The target is a DUF2946 family protein from Alcaligenaceae.

Target sequence: MDPSVKDAIARWPDVPAVFGWLSLDPRGRWRLHPQGQAAAGGPGESITNTQIQGFIDRNYERDDAGRWFFQNGPQRVFVRLDAAPYVLRLDDAGHALLTHTGQAVSAISGWWLDDAGQLYAMASQGPGVVLDRDLPPLMERLVTEDGAALLDAIDRLAPARSLRIALPGVYDLAPLRLIDRTRVPATLGFQANPTA

Starting binder: MPLPFKLLGMKLGPGTKVDVTRIKDEDENDEDSPQAFYDVNIYDKDGELLQSFILLVPKSQAKEAIEELKDQVRDAMGDDSDDVTFNIEY

The two are predicted to dock like this:
């Protein structure tokens, strides 16, 4: 039995996790649900205070069940995810991807294109969706293994057939697969609407 | 209506100090925000930081939320609950 686990339980045995108060929208914006009703849907209220955004960004973690949460001191605040745990955007130079939490994406191990045209990636930090504004310029730069532009080769992508793609000079070759949007959470290993 | 944060299981001793500071982003024209945010810091008698977290509440519930926080701190102190200092910026 790990003594550090016993010590943590003894210190904070009864601080409950909470669900339903926070969501992450598809553009990477934190949303508050003041009556705890996020599980029922709805857009929530914008959190525009930049200090609060930064605090949430720095304390954003996942558990072993693929549930993502904001660690607010001793209390886990689980997050409803409208698209993915991360929203990935191009940096200011338009060169590489950043998470919505401001972290540089150092590697991508896989890509998925869903039936609504959303592009997902397994980034070094975890699963992400590419911000809609940044998707066109990113797609123009992606190339297949044989050097063809992805946009010229996209017709070769089929439900049973993947491509291998890279962002030259930035991310090495990784598979690109089609995916039904309803399969994204299970395939990428996260819970979109976590419960206790 | 209970607030989402609880201090259950926490033990606090005599001389506990609790600072509650309003987090307001006036430079960003956040006046229309319906929420109030507070930075909560709890120290022991020697000034060691024991706990730090934010309190996120509707503005209309801010006073009630802070009173609930004070009650939870006193509950965590038990018999020592009269030896606490609160420094609160609403």
């Amino acid at each position: 039995m790990d003594p550090s686990v016993k010590d943590a339980i003894a210190r904070w045995p009864d601080v409950p996790a909470v669900f339903g108060w926070l969501s992450l929208d598809p553009r990477g914006r934190w949303r508050l649900h003041p009556q705890g009703q996020a599980a029922a849907g709805g857009p929530g209220e914008s959190i525009t205070n930049t200090q609060i955004q930064g605090f949430i960004d720095r304390n954003y973690e996942r558990d072993d069940a693929g549930r993502w949460f904001f660690q607010n001191g001793p209390q886990r605040v689980f997050v409803r995810l409208d698209a993915a745990p991360y929203v990935l955007r191009l940096d200011d130079a338009g060169h590489a991807l950043l998470t919505h939490t401001g972290q540089a994406v150092s590697a991508i191990s896989g890509w998925w294109l869903d039936d609504a045209g959303q592009l997902y990636a397994m980034a070094s930090q975890g699963p992400g969706v590419v911000l809609d504004r940044d998707l066109p310029p990113l797609m123009e730069r992606l190339v297949t293994e044989d050097g063809a532009a992805l946009l010229d080769a996209i017709d070769r992508l089929a439900p049973a057939r993947s491509l291998r793609i890279a962002l030259p000079g930035v991310y090495d070759l990784a598979p690109l697969r089609l995916i039904d949007r309803t399969r994204v959470p299970a395939t990428l290993g996260f819970q979109a609407n976590p419960t206790a | 209506m209970p607030l989402p944060f609880k201090l259950l299981g926490m033990k606090l001793g005599p001389g506990t100090k609790v600072d509650v500071t309003r987090i307001k982003d006036e430079d960003e024209n956040d006046e229309d925000s319906p929420q109030a945010f507070y930075d909560v810091n709890i120290y022991d008698k020697d000034g060691e930081l024991l706990q730090s977290f934010i309190l996120l509440v509707p503005k209309s519930q801010a006073k009630e939320a802070i009173e609930e926080l004070k009650d939870q701190v006193r509950d965590a102190m038990g018999d020592d609950s009269d030896d606490v200092t609160f420094n609160i910026e609403y």

Every structure and effect described here is a computer prediction, and none has been confirmed by experiment.

## Trial 1: Positions 8, 25 and 28

Is the target predicted to be held less tightly after the binder edits Leu8→Met, Asp25→Asn and Glu28→Asp?

Prediction: No, about equally tightly.

In the binder's loops, Met8 rests on target Pro16, which leucine only brushed, and Asn25 stays against target Asn49. Both Asn25 and the helix residue Asp28 form new hydrogen bonds to target Thr48. These may add little because exposed polar groups already bond well with water. The starting design stays.

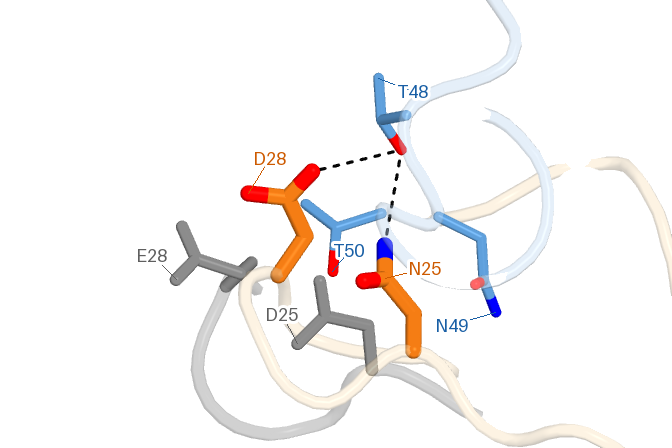
Asp25→Asn and Glu28→Asp beside target Thr48, Asn49 and Thr50, with old side chains gray, new ones orange and target residues blue. Throughout, dashed lines are the polar contacts of just the one model drawn; the text goes by what most predictions agree on, which may be fewer bonds.

## Trial 2: Positions 3 and 10

With Leu3→Ile and Met10→Gly, is the binder expected to be stronger or weaker than the best design so far?

Prediction: Stronger.

Neither loop position had a steady contact before, and now Ile3 just grazes target Trp21 and Gly10 grazes target Trp12. More changes elsewhere: binder Leu8 settles on target Trp12, and binder Phe53 on target Pro74. Glycine's flexibility may help the loop fit, but the two edits cannot be separated. Both are carried forward.

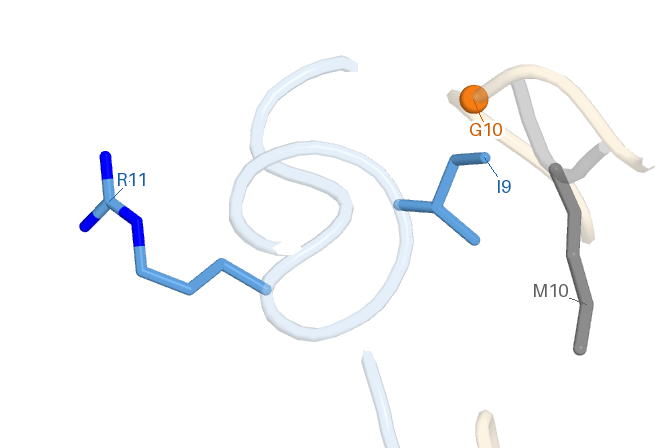
Met10→Gly, shown with target Ile9 and Arg11.

## Trial 3: Positions 2 and 51

Going by the modelled binding, would you regret ordering Pro2→Ile with Gln51→Leu?

Prediction: No, binding improves.

Near the binder's N terminus, Ile2 lies against target Leu32 and Pro34, where proline made only glancing contact with Trp21 and Pro34. On the binder's third strand, Leu51 keeps glutamine's contacts with target Trp12 and Pro74 and adds Ala8. Both edits put hydrocarbon against nonpolar surface, a plausible source of the gain. Nearby, the backbone of binder Pro4 gains a hydrogen bond to target Gln75, while binder Leu7 replaces Leu8 on target Trp12. Both edits are kept.

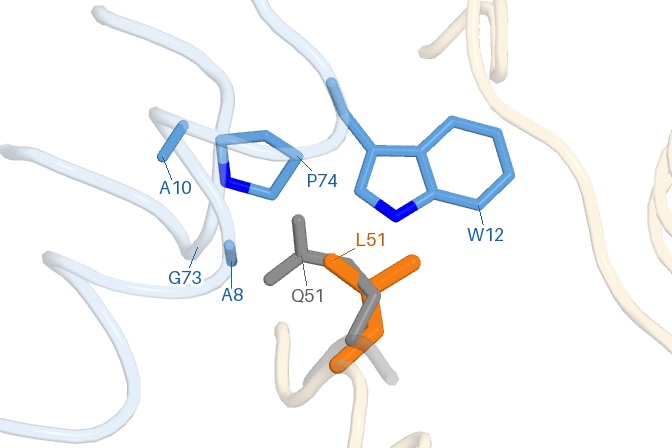
Gln51→Leu among target Ala8, Trp12, Gly73 and Pro74.

## Trial 4: Position 58

Which word fits the predicted binding of the Pro58→Arg variant, stronger or weaker?

Prediction: Stronger.

In the best design so far, this proline on the third strand has no steady contact. Arginine is long enough to lie against target Pro34 and form a salt bridge with target Glu45. The edit is alone, so the gain belongs to it, probably through the charge pairing and perhaps through new packing by binder Phe5 and Phe37. Arg58 is carried forward.

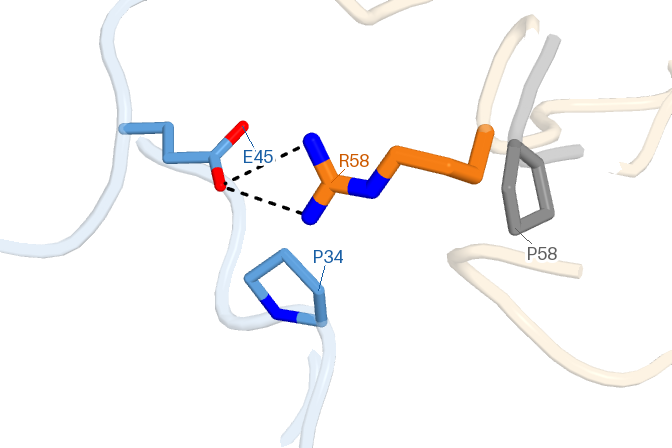
Pro58→Arg with target Pro34 and Glu45.

## Trial 5: Positions 2 and 8

What is the computed verdict on Ile2→Ala with Leu8→Gln: tighter, looser or the same?

Prediction: About the same.

The small Ala2 gives up target Leu32 and Pro34 and only skims Trp21. Further along the binder's loop, Gln8 keeps leucine's contact with target Pro16 and adds packing and a hydrogen bond at target Asp14, the bond going to its backbone. A loss may be offsetting a gain, or neither may matter much. Neither edit is kept.

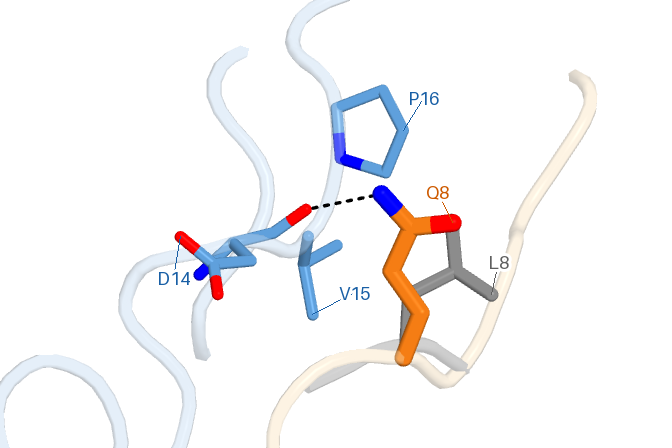
Leu8→Gln beside target Asp14, Val15 and Pro16.

## Trial 6: Positions 4 and 6

How would you characterise the expected effect of Pro4→Trp and Lys6→Ile on binding?

Prediction: Strongly unfavourable.

Trp4 retains the backbone hydrogen bond to target Gln75 but loses proline's packing on target Trp21. Ile6 no longer reaches target Pro16 as lysine did. Binder Ile2, Ile3 and Leu8 also shed contacts, which suggests that the whole N-terminal loop fits less well. Losing proline's rigid ring could do that, though the edit at position 6 may contribute. Both are dropped.

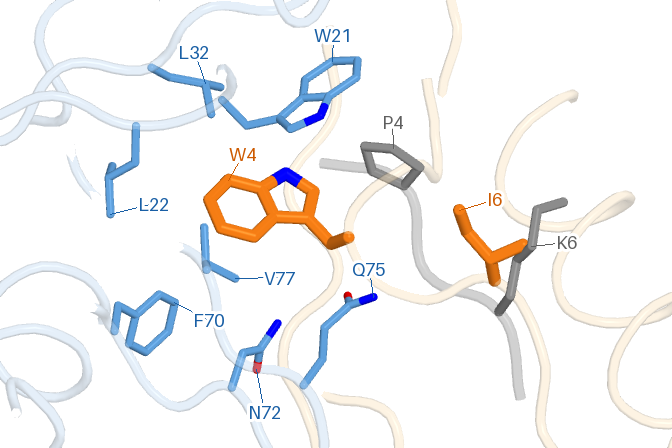
Pro4→Trp and Lys6→Ile, with target residues including Trp21, Leu32, Gln75 and Val77.

## Trial 7: Position 28

Is the target predicted to be bound less tightly after Glu28→Asn?

Prediction: No, about as tightly as before.

In the binder's helix, glutamate leaned on target Thr48, whereas asparagine hydrogen-bonds to that residue's backbone. Binder Asp27 gains a bond to target Thr50, but some packing on target Val15 and Leu32 disappears. As in trial 1, new hydrogen bonds here bring no net benefit. Glu28 stays.

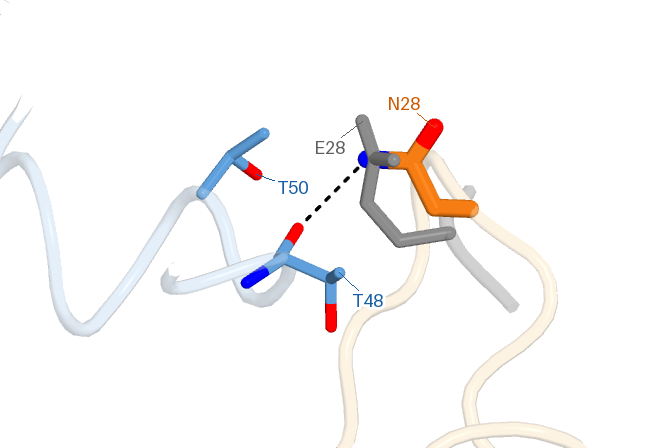
Glu28→Asn next to target Thr48 and Thr50.

## Trial 8: Positions 4 and 50

Should Pro4→Tyr with Leu50→Gln give a stronger or weaker modelled binder than the best design so far?

Prediction: Weaker.

On the third strand, Gln50 hydrogen-bonds to target Arg11, which leucine only brushed. Tyr4, like tryptophan before it, keeps the bond to target Gln75 but leaves target Trp21, and binder Ile2, Ile3 and Leu8 again lose contacts. The repeated pattern points toward the missing proline without isolating it. Neither edit is kept.

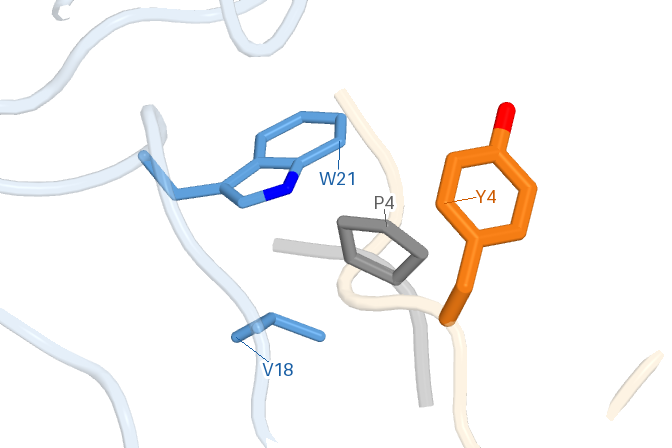
Pro4→Tyr near target Val18 and Trp21.

## Trial 9: Position 25

As far as predicted binding goes, is Asp25→Met an order you would regret?

Prediction: Not really; binding is essentially unchanged.

By now this loop aspartate rests on target Asn49 and hydrogen-bonds to the side chain and backbone of target Thr50. Methionine lies against both residues without those bonds. They therefore look dispensable, or else replaceable by packing. Asp25 remains.

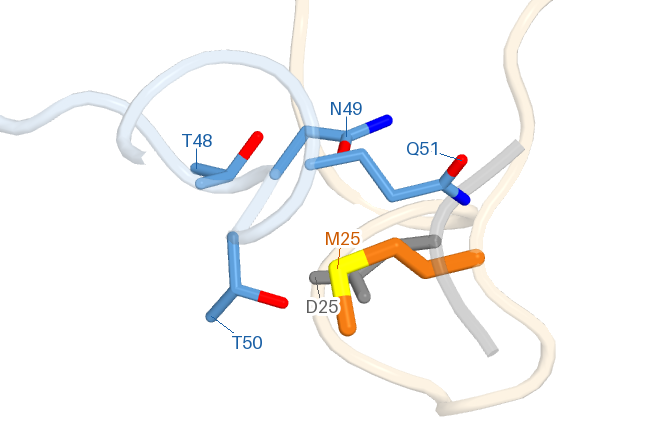
Asp25→Met beside target Thr48, Asn49, Thr50 and Gln51.

## Trial 10: Positions 3 and 10

Stronger or weaker: which describes the computed binding after Ile3→Val and Gly10→Trp?

Prediction: Weaker.

Binder Ile3 has come to nestle among target Trp21, Leu32 and Val77. Valine, one carbon smaller, reaches only Trp21. Trp10 finds no steady partner despite its size, where glycine lightly touched target Trp12. An underfilled hydrophobic patch, a less flexible loop or both could explain the decline. Both edits are discarded.

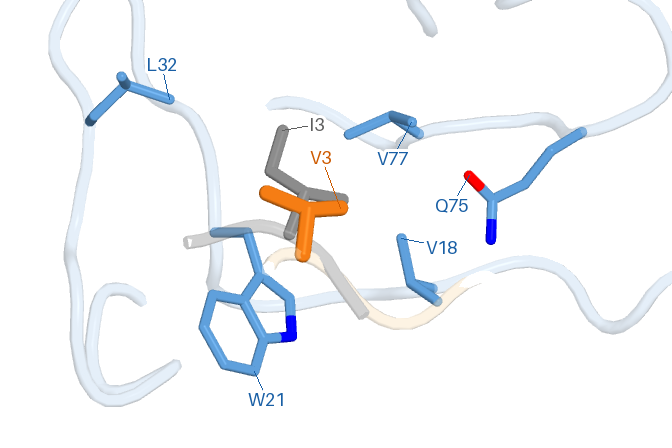
Ile3→Val among target Trp21, Leu32, Gln75 and Val77.

## Trial 11: Positions 2 and 25

Do you expect tighter, looser or the same binding from the loop edits Ile2→Met and Asp25→Tyr?

Prediction: Much the same.

Met2 covers target Leu32 and Pro34 just as isoleucine did. Tyr25 trades aspartate's hydrogen bonds with target Thr50 for contact with Thr48, while staying on Asn49. Position 25 thus appears to accept very different side chains. The best design so far is unchanged.

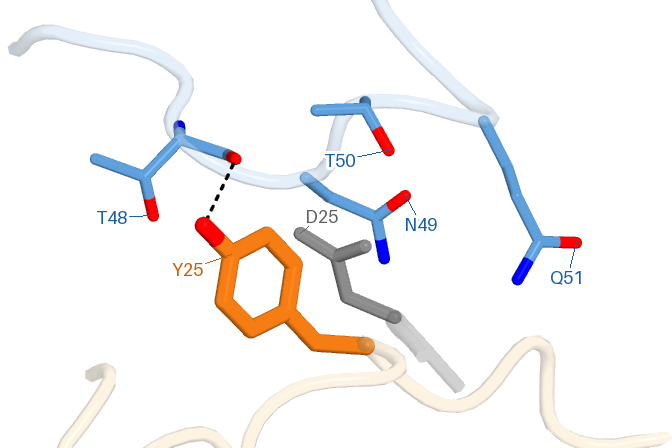
Asp25→Tyr with target Thr48, Asn49, Thr50 and Gln51.

## Trial 12: Positions 8, 37 and 54

What effect are Leu8→Pro, Phe37→Leu and Ile54→Val predicted to have on binding?

Prediction: A favourable one; binding improves.

Loop residue 8 moves from target Pro16 to Trp12, Asp14 and Val15, and binder Lys11 now packs on target Trp12 and bonds to the backbone of target Arg11. Proline may stiffen the loop in a useful shape.

On the second strand, Phe37 touched target Leu32, Asn49 and Ile52, whereas Leu37 sits against the target helix at Gln51, Ile52 and Phe55. On the third strand, Val54 lets go of target Ile52 but keeps Phe55 and its backbone bond to Asn72. Smaller side chains may seat this helix better, though no edit can take the credit alone. All three are carried forward.

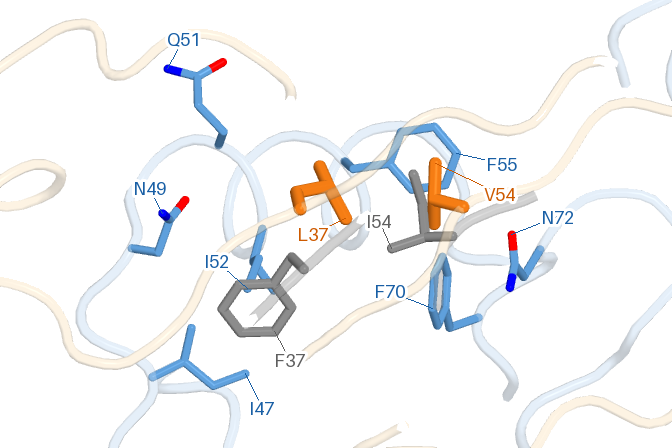
Phe37→Leu and Ile54→Val, with target residues including Gln51, Ile52, Phe55 and Asn72.

## Trial 13: Positions 2 and 6

Will the modelled grip on the target loosen after Ile2→Met and Lys6→Leu?

Prediction: No, it stays about equal.

Both loop positions keep their partners, Met2 on target Leu32 and Leu6 on target Pro16. Lysine's hydrocarbon stem, more than its charge, seems to make that contact. This also casts more suspicion on Pro4→Trp in trial 6, although leucine and isoleucine differ in shape. Neither edit is kept.

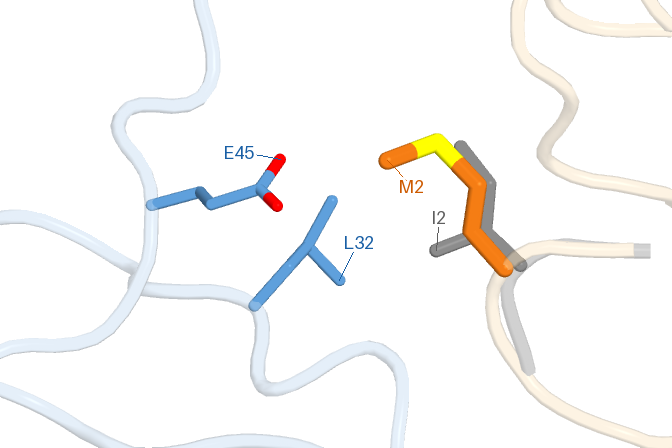
Ile2→Met, shown with target Leu32 and Glu45.

## Trial 14: Positions 4, 30 and 37

Is the variant with Pro4→Gln, Asp30→Gln and Leu37→Val predicted to bind more strongly or more weakly than the best design so far?

Prediction: Far more weakly.

Gln4 keeps the bond to target Gln75 but loses target Trp21. In the binder's helix, Asp30 packed on target Asn49 and Thr50 and hydrogen-bonded to the side chain and backbone of Thr50, as aspartate often does at the start of a helix. Gln30 only skims this stretch. On the second strand, Val37 keeps target Ile52 and adds Asn49, but loses Gln51 and Phe55. Any of these changes could contribute, and all three edits are dropped.

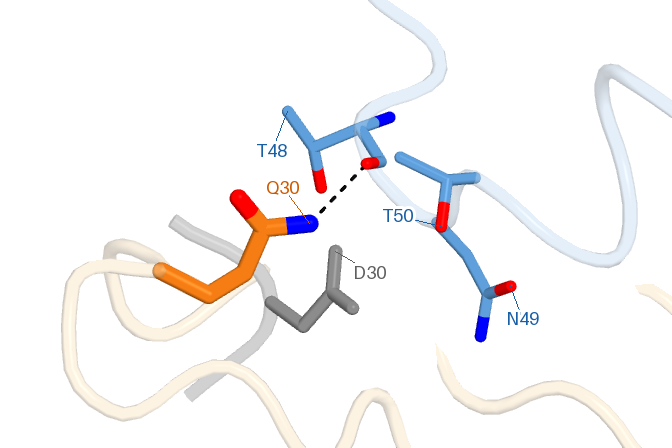
Asp30→Gln beside target Thr48, Asn49 and Thr50, with the old binder laid onto the new pose.

## Trial 15: Positions 2 and 33

Judging by computed binding, would you regret ordering Ile2→Ser with Ser33→Ala?

Prediction: Probably; binding gets much worse.

Ser2 leaves target Leu32 and only brushes Trp21. Loop residue Ser33 hydrogen-bonded to target Thr48 and the backbone of Asn49, while alanine, lacking the hydroxyl, hardly touches Thr48. Binder Asp30 and Gln35 lose neighbouring contacts too. Because Ala2 was tolerated in trial 5, the missing hydroxyl is the likelier cause, though neither edit is isolated. Both are discarded.

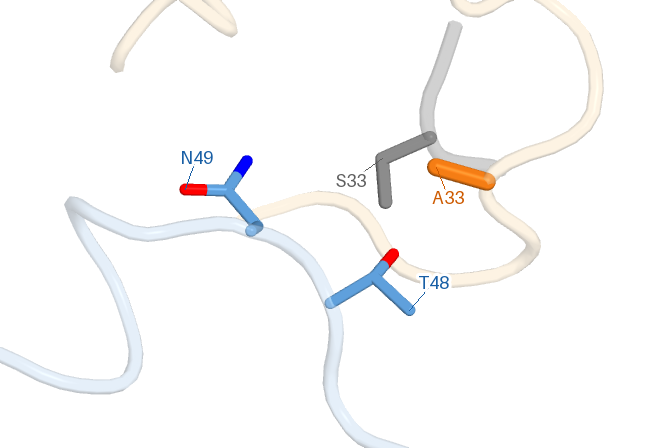
Ser33→Ala next to target Thr48 and Asn49.

## What the predictions favor

The best design overall comes from trial 12. It carries Pro2→Ile, Leu3→Ile, Leu8→Pro, Met10→Gly, Phe37→Leu, Gln51→Leu, Ile54→Val and Pro58→Arg, and is predicted to bind far better than the start, with a confidently modelled interface.

Final binder: MIIPFKLPGGKLGPGTKVDVTRIKDEDENDEDSPQALYDVNIYDKDGELLLSFVLLVRKSQAKEAIEELKDQVRDAMGDDSDDVTFNIEY

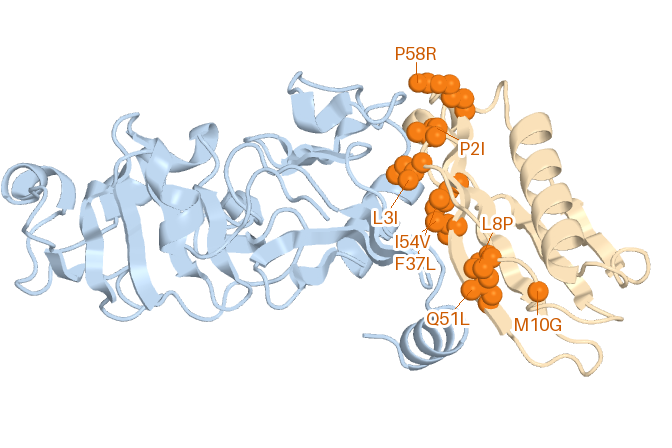
The whole final complex, with the target pale blue, the binder pale orange and side chains that differ from the start as orange spheres.

The predictions favor snug nonpolar side chains on the target's hydrophobic patches. Binder Ile3 and Pro4 cover target Trp21, with Ile3 also reaching Leu32 and Val77. Binder Leu7, Pro8 and Leu51 gather around target Trp12, and Leu37 and Val54 meet target Phe55. These preferences are inferred from contacts and combined edits.

Among polar contacts, the best supported is binder Arg58 opposite target Glu45. The predictions also favor keeping the short hydrogen-bonding side chains of binder Asp30 and Ser33 against target Thr48 to Thr50, with backbone bonds from binder Pro4 to target Gln75 and binder Val54 to target Asn72. Binder positions 25 and 28 appear tolerant, and methionine at 2 or leucine at 6 is acceptable.

Above all, avoid replacing binder Pro4, since every variant without it loses that position's contact with target Trp21 and is predicted to bind worse. Be wary too of shortening Ile3 or Leu37, adding bulk at Gly10, lengthening Asp30 or removing the hydroxyl of Ser33, though each of these was tried only alongside other edits.